The binder covered a largely hydrophobic surface, edged with charged side chains, where a strand of the target ran alongside a helix. The target was a Pcc1-like subunit of the KEOPS complex from a Candidatus Bathyarchaeota archaeon, and the binder was a nanobody of 124 residues. All structures and changes in binding described here were computed by a model, not measured.

Target sequence: MVILMVKAEAKITIPFNSSTTLRAVAKAISIDDKNQPSRKASVKTKVEKRTLKVTIKADDIPSLRATFNSHLRLILACMGVIENLKSLR

Starting nanobody: QVQLQESGGGLEQAGDSLRLSCAASGLTISDYAMGWFRQAPGKEREFVAYIVVIVGATYYTNSVKGRFTISRDNAKNTVYLQMNSLKPEDTAVYYCARGRSLEFAITESEYDYWGQGTQVTVSS

The predicted pose of the binder on its target:
């Protein structure tokens, strides 16, 4: 019996009130993505109408989770809202 | 007393819309993920939607993408699930839950506070 391998895809939509914050976050994500020597997920980032859209495609849920959490942590750091570091571990 | 209270469930026809609310009392949600789960008759409870409350970042199970929207109102300590284009397979008890952290969470064990549930019934 062939076991189907589930490929995972997430599309994350983050609305911003500030275009300045949005631009800073988008830049940080672009720099981080360029500096990764290898990855088990692909990430595409798009800005539309003060909304950051991040599309993550991964071969499995663990890879999706890791990539999602790392991008979320980066976004929160850029926005200056790391109020509870235990919540991000 | 610590509580998550869902409301807004009801009987709808296919194609209609419905908005669920989850009010949190006695607990903070701003530093946490919040999620919606649902349990259809005879089935296991399944993940529906997730939000990072402080920034509004969201994630959805595939079957509801484009139809359902999770949102929050920080002033009211409340999260919502807007359900559009309802289908009979959306019939379930819907539960609100608070995640153990802000991190990605799609399984029941990743949530530590649960509401009592609200029934949504969609007829064809």
């Amino acid at each position: 019996m062939v076991i189907l391998m589930v490929k995972a895809e997430a599309k994350i939509t983050i609305p911003f009130n500030s275009s300045t914050t949005l631009r800073a976050v988008a830049k940080a994500i672009s720099i981080d993505d360029k500096n990764q020597p290898s990855r088990k997920a692909s990430v595409k980032t798009k800005v539309e109408k003060r909304t950051l859209k991040v599309t993550i495609k991964a071969d499995d849920i663990p890879s999706l989770r890791a990539t999602f959490n790392s991008h979320l942590r980066l976004i929160l750091a850029c926005m200056g809202v790391i109020e509870n570091l235990k919540s991000l571990r | 007393q610590v509580q998550l209270q869902e409301s807004g469930g009801g009987l709808e026809q296919a194609g209609d819309s419905l908005r669920l609310s989850c009010a949190a009392s006695g607990l903070t949600i701003s530093d946490y993920a919040m999620g919606w789960f649902r349990q259809a008759p005879g089935k296991e409870r399944e993940f529906v939607a997730y939000i990072v409350v402080i920034v509004g970042a969201t994630y959805y199970t595939n079957s509801v993408k484009g139809r359902f929207t999770i949102s929050r109102d920080n002033a009211k300590n409340t999260v919502y699930l807007q359900m559009n284009s309802l289908k009979p397979e959306d019939t379930a008890v819907y539960y609100c839950a608070r995640g153990r952290s802000l991190e990605f969470a799609i399984t029941e064990s990743e949530y530590d506070y649960w509401g009592q549930g609200t029934q949504v019934t969609v007829s064809s």

Residues are numbered sequentially along each chain, without an antibody numbering scheme. The covered strand ran from target A8 to I14, and the helical face from I61 to L76. The nanobody met this surface with CDR2 and CDR3. Each mutant was made from the current lead, the best design up to that point, and compared with it.

## Mutant 1: G56N

G56N, in CDR2, made the nanobody more likely to bind, by the model. The glycine had only brushed target T13 and P15, whereas the asparagine formed a backbone-to-backbone hydrogen bond with T13. Nearby, binder A57 left target I14 for I12 and F68, V52 gained F68, and V55 lost L76. Because the new bond used main-chain atoms, the benefit may have come from replacing a flexible glycine and settling the loop against the strand. G56N was carried forward.

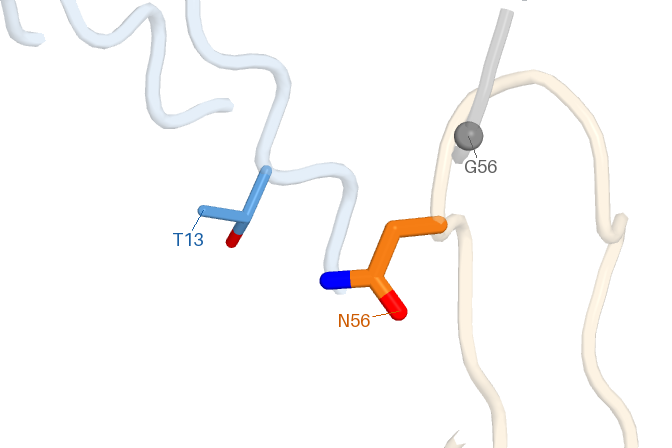
G56N beside target T13, with the old side chain in gray, the new one in orange and target residues in blue. Throughout, dashed lines are the polar contacts of just the one model drawn; the discussion ignores those that don't recur across predictions.

## Mutant 2: I106D

The calculation disfavored I106D in CDR3. The isoleucine had rested against target I61, and the aspartate traded that hydrophobic contact for a salt bridge with target R65. Binder N56 also lost its backbone bond to T13. The new charge pair apparently did not cover those losses, perhaps because binder E110 already paired with the same arginine. The lead was unchanged.

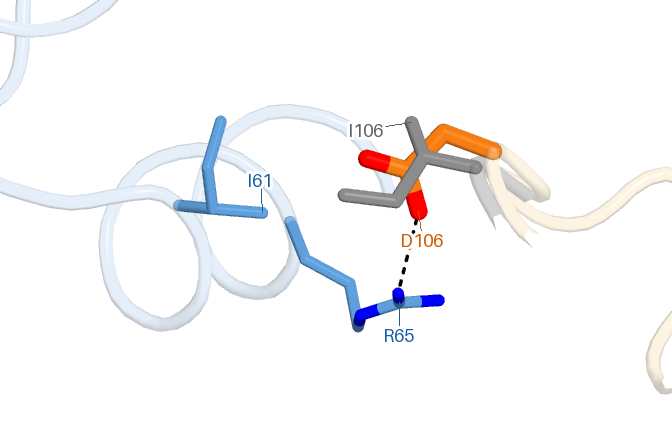
I106D with target I61 and R65.

## Mutant 3: F104D

F104D, also in CDR3, was predicted to be strongly deleterious. The phenylalanine had lain against target L64, R65 and F68 while making backbone hydrogen bonds to R65 and N69. With aspartate there, the model could not place the nanobody with confidence, so no new contacts could be read. A short, charged side chain was probably a poor substitute for a ring in this mostly nonpolar site, even with an arginine close by. F104 stayed.

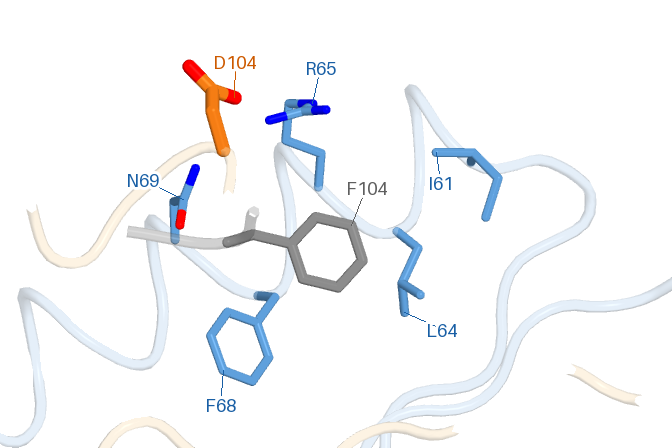
F104D laid onto the earlier design's pose, with target I61, L64, R65, F68 and N69.

## Mutant 4: N56F

Returning to CDR2, N56F was predicted to be neutral. The phenylalanine kept the backbone bond to target T13 and added side-chain contact with it, while binder V52 lost target L72. That two such different residues performed alike suggested that the main chain mattered more here than the side chain. The lead kept N56.

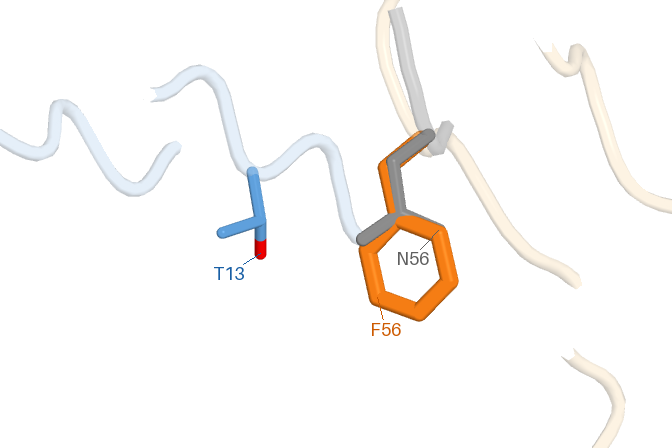
N56F next to target T13.

## Mutant 5: E110D

With E110D in CDR3, the nanobody was less likely to bind, by the model. The glutamate had formed a salt bridge with target R65, but the aspartate hardly reached it. Aspartate has the same charge and one methylene less, so the pairing appeared to depend on length. The mutation was dropped.

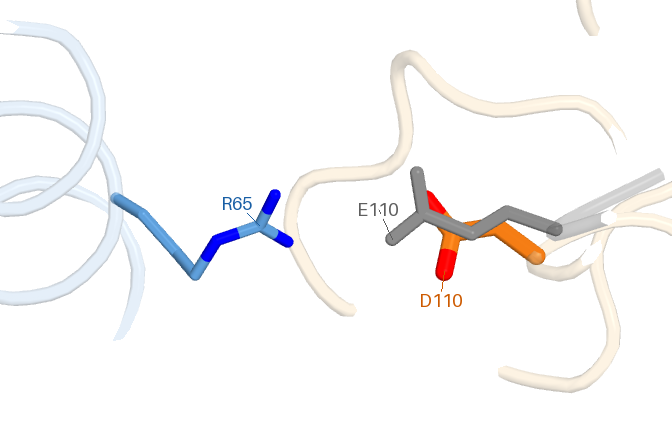
E110D and target R65.

## Mutant 6: A57F

A57F in CDR2 was heavily disfavored by the calculation. The phenylalanine touched target I12 and F68, as the alanine had, but binder N56 lost its backbone bond to T13 and binder I106 lost target I61. The ring may have been too bulky for the space between strand and helix, pushing the nanobody out of position. It was not kept.

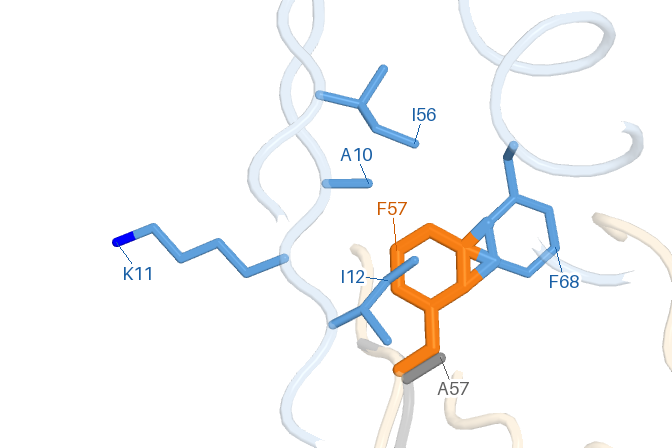
A57F among target A10, K11, I12 and F68.

## Mutant 7: F104Y

The model rated F104Y, in CDR3, far less likely to bind. The tyrosine preserved the contacts with target L64, R65 and F68 and the backbone bonds to R65 and N69. Farther away, binder V55 gained target L76 and N56 lost its bond to T13. These changes did not readily explain so large a penalty. One possibility was that the added hydroxyl fitted badly in a snug, nonpolar site, which would agree with the aspartate result. The lead retained phenylalanine.

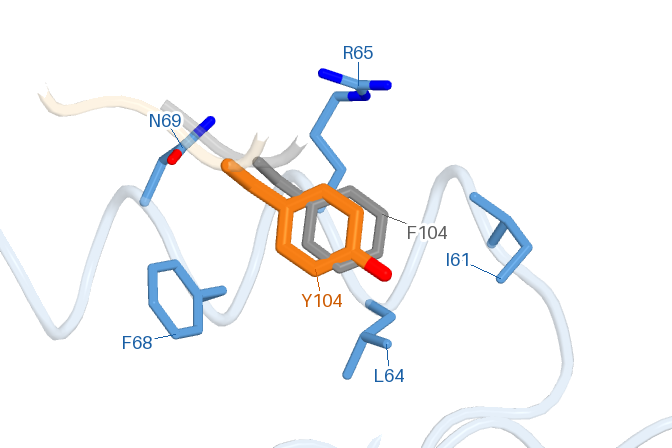
F104Y surrounded by target I61, L64, R65, F68 and N69.

## Mutant 8: Y50M

Y50M, at the start of CDR2, was predicted to be beneficial. The tyrosine had pressed against target F68, which the methionine only grazed. The added contacts lay elsewhere: binder V55 reached target L72, and binder L102 reached L72 and L76. A slimmer, more flexible side chain may have let both loops sit closer to the helix. The current lead became Y50M+G56N.

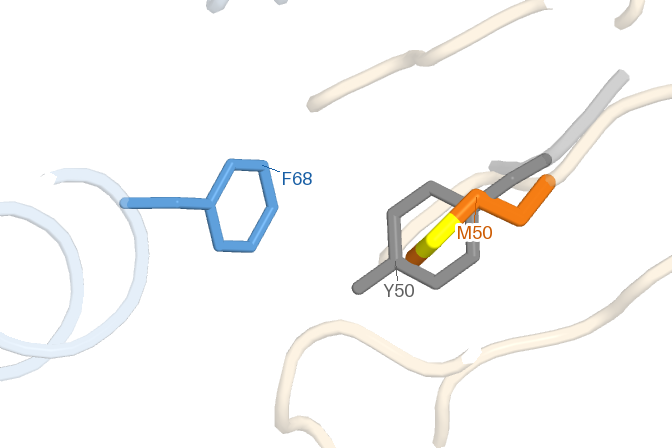
Y50M facing target F68.

## Mutant 9: I106D

Tried again on this lead, I106D made no appreciable difference to predicted binding. Here the isoleucine had only marginal contact with target I61 and R65. The aspartate again formed a salt bridge with R65, while binder F104 picked up I61 and binder Y59 lost target E9. The isoleucine seemingly had less to give up than in mutant 2, and this time the bond to T13 was not lost. The salt bridge brought no net gain in either background, and I106 remained.

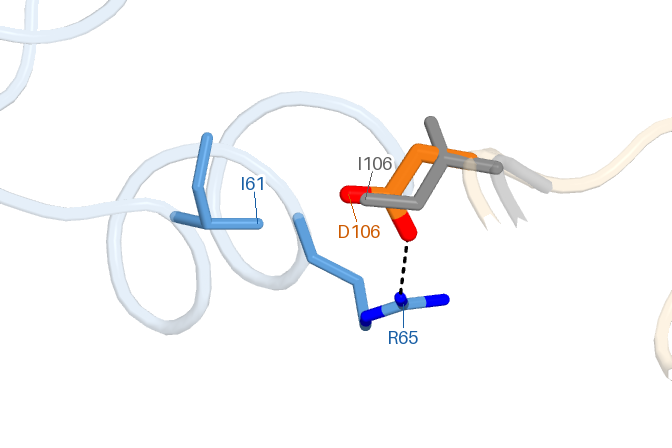
I106D in the Y50M+G56N background, with target I61 and R65.

## Mutant 10: D31S

The calculation was indifferent to D31S in CDR1. Neither aspartate nor serine made a lasting contact with the target, which fitted a position outside the working interface. The lead stayed as it was.

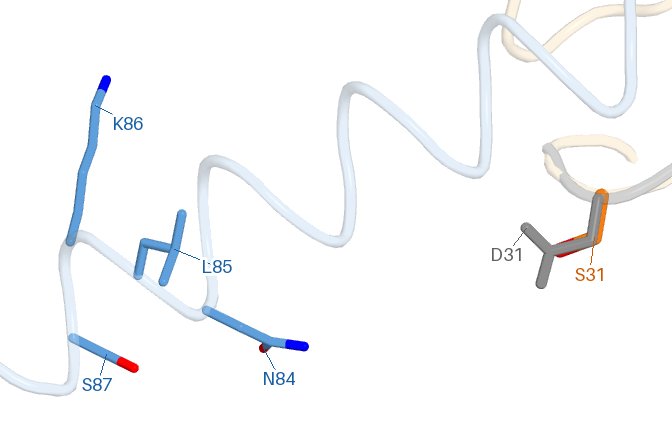
D31S, shown with target N84, L85, K86 and S87.

## Mutant 11: V55F

V55F in CDR2 left the nanobody about as likely to bind, by the model. The valine had contacted target I14, L72 and L76, and the phenylalanine extended this to I75. Binder M50 gained target F68 and A57 gained L72, but binder L102 lost both L72 and L76. The larger ring seemed to redistribute contact across the hydrophobic patch without improving it overall. V55 was retained.

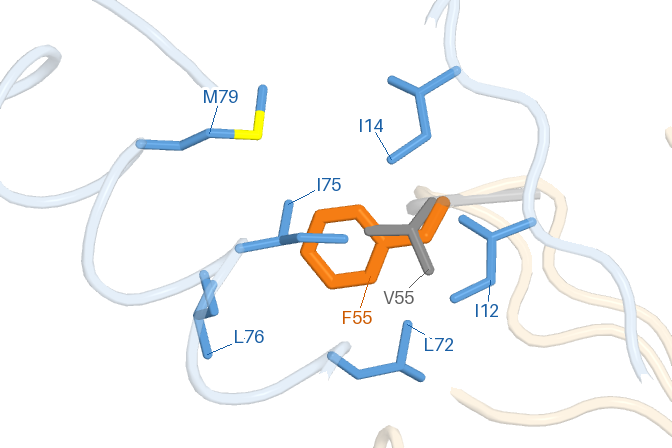
V55F with target I12, I14, L72, I75, L76 and M79.

## Mutant 12: A57G

The calculation favored A57G in CDR2. The alanine had sat against target I12 and F68, while the glycine only skimmed K11, I12 and F68, so added contact did not explain the gain. Taken with the large penalty for phenylalanine, the result suggested a cramped position, where removing even a methyl group could ease the loop's approach to the strand. The current lead became Y50M+G56N+A57G.

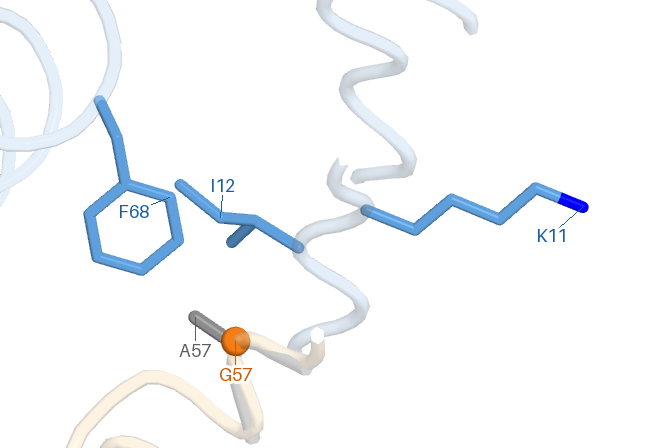
A57G near target K11, I12 and F68.

## Mutant 13: L102T

L102T in CDR3 was neutral in the prediction. The leucine had touched target L72 and L76, and the smaller, more polar threonine held on to L72 alone. Contact with L76 from this position therefore appeared dispensable. The lead kept its leucine.

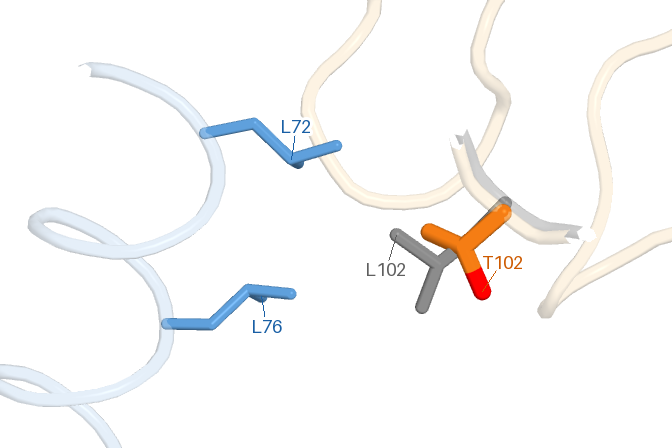
L102T opposite target L72 and L76.

## Mutant 14: V55I

V55I was neither favored nor disfavored by the calculation. In this lead, the CDR2 valine lay against target I12, I14 and L72, and the isoleucine added F68. As with phenylalanine, extra hydrophobic bulk brought no predicted benefit, suggesting that valine already filled the site adequately. The mutation was not carried forward.

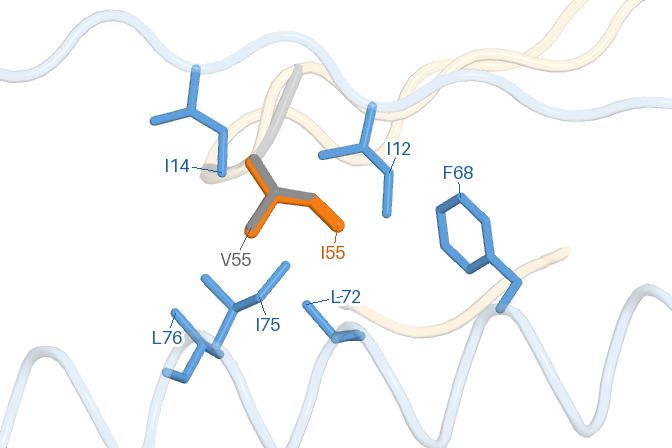
V55I with target I12, I14, F68, L72, I75 and L76.

## Mutant 15: Y59E

Y59E in CDR2 was predicted to be deleterious. The tyrosine had spanned strand and helix, contacting target E9, A10, I61 and L64, whereas the glutamate made only glancing contact with A8, E9, A10 and L64. Binder I106 regained target I61, but the nanobody's framework residue K65 lost its contact and salt bridge with target E9. Losing the broad ring and placing a negative charge near E9 probably both contributed. Y59 stayed.

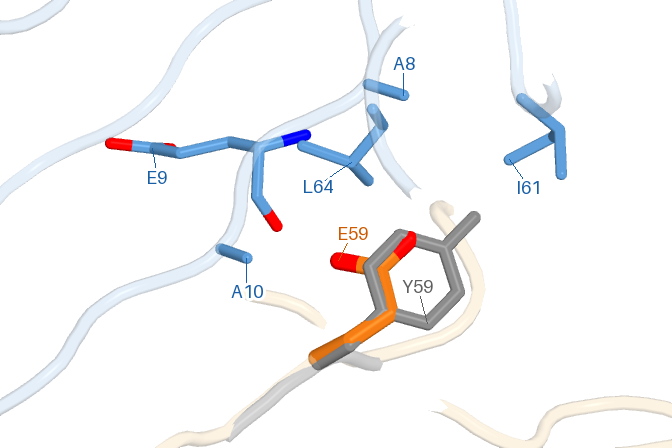
Y59E alongside target A8, E9, A10, I61 and L64.

## Mutant 16: V55G

By the model, V55G made binding much less likely. The valine's contacts with target I12, I14 and L72 disappeared. The glycine formed a backbone bond with target T13, but binder N56 lost its hydrogen bonds to that residue's backbone. Binder I54 gained target L72, and binder K65 loosened its contact with E9. Since valine, isoleucine and phenylalanine had performed alike in their comparisons, this position seemed to need a hydrophobic side chain to fill the patch and hold CDR2 in register. The lead was unchanged.

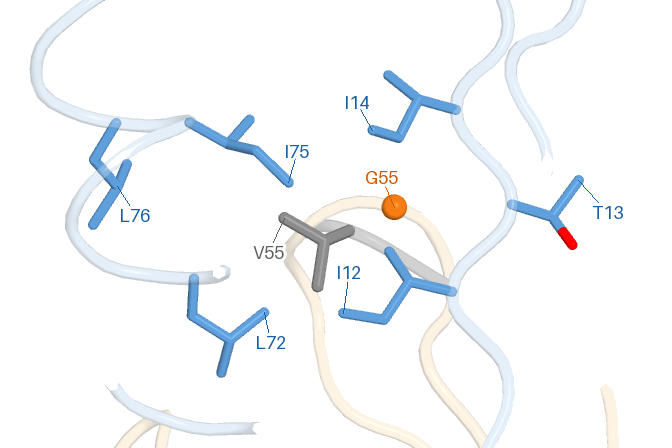
V55G with target I12, T13, I14, L72, I75 and L76.

## Mutant 17: E103Q

E103Q in CDR3 had essentially no effect on predicted binding. The glutamate had contacted target N69 and formed a salt bridge with R73. The glutamine lay only loosely near N69, L72 and R73, and binder L102 lost L72 and L76. This charge pair apparently contributed little, perhaps because it was exposed to solvent. E103 was left in place.

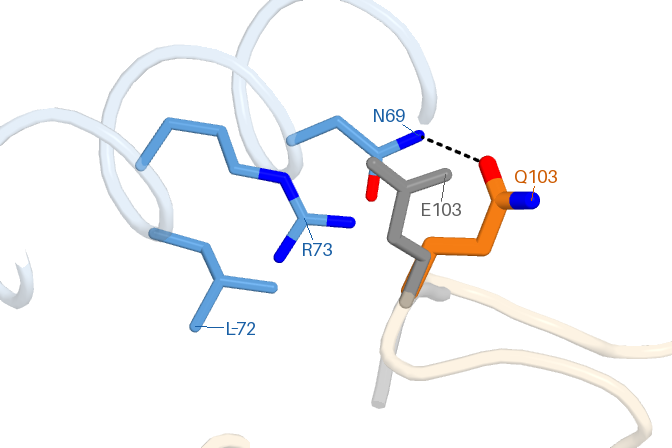
E103Q near target N69, L72 and R73.

## The final design

The best design overall was Y50M+G56N+A57G, with all three mutations in CDR2. It was far more likely to bind than the starting nanobody, by the model, and its interface was predicted with confidence.

Final sequence: QVQLQESGGGLEQAGDSLRLSCAASGLTISDYAMGWFRQAPGKEREFVAMIVVIVNGTYYTNSVKGRFTISRDNAKNTVYLQMNSLKPEDTAVYYCARGRSLEFAITESEYDYWGQGTQVTVSS

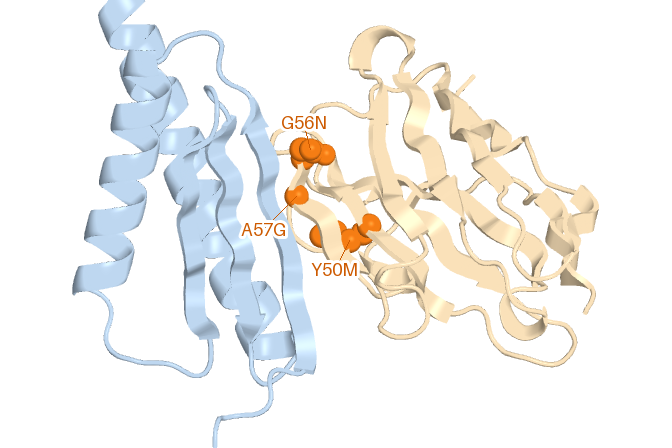
The whole final complex, with the target in pale blue, the binder in pale orange and the side chains that differ from the start as orange spheres.

## What this target wants from a binder

Along the target's strand, the predictions favored a close-fitting CDR2 backbone. In the final model, binder N56 hydrogen-bonded to the backbone of target T13, and binder T58 to that of K11. Asparagine or phenylalanine served at position 56, while position 57 did best as glycine. At position 50, facing target F68, methionine was preferred to tyrosine.

Between strand and helix, they favored hydrophobic cover. Binder position 55 needed a nonpolar side chain against target I12, I14 and L72, and valine was enough. Tyrosine at 59 linked target E9 and A10 with I61 and L64. On the helix, the calculation strongly preferred phenylalanine at 104, against target L64, R65 and F68.

Among the charge pairs tested, the one that mattered to the predictions joined binder E110 to target R65 and needed glutamate's reach. Adding an aspartate at 106 did not help, and positions 31, 102 and 103 tolerated the substitutions tried. The changes to avoid, by the model, were bulk at 57, glycine at 55, glutamate at 59, a shorter acid at 110, and either a negative charge or an added hydroxyl at 104.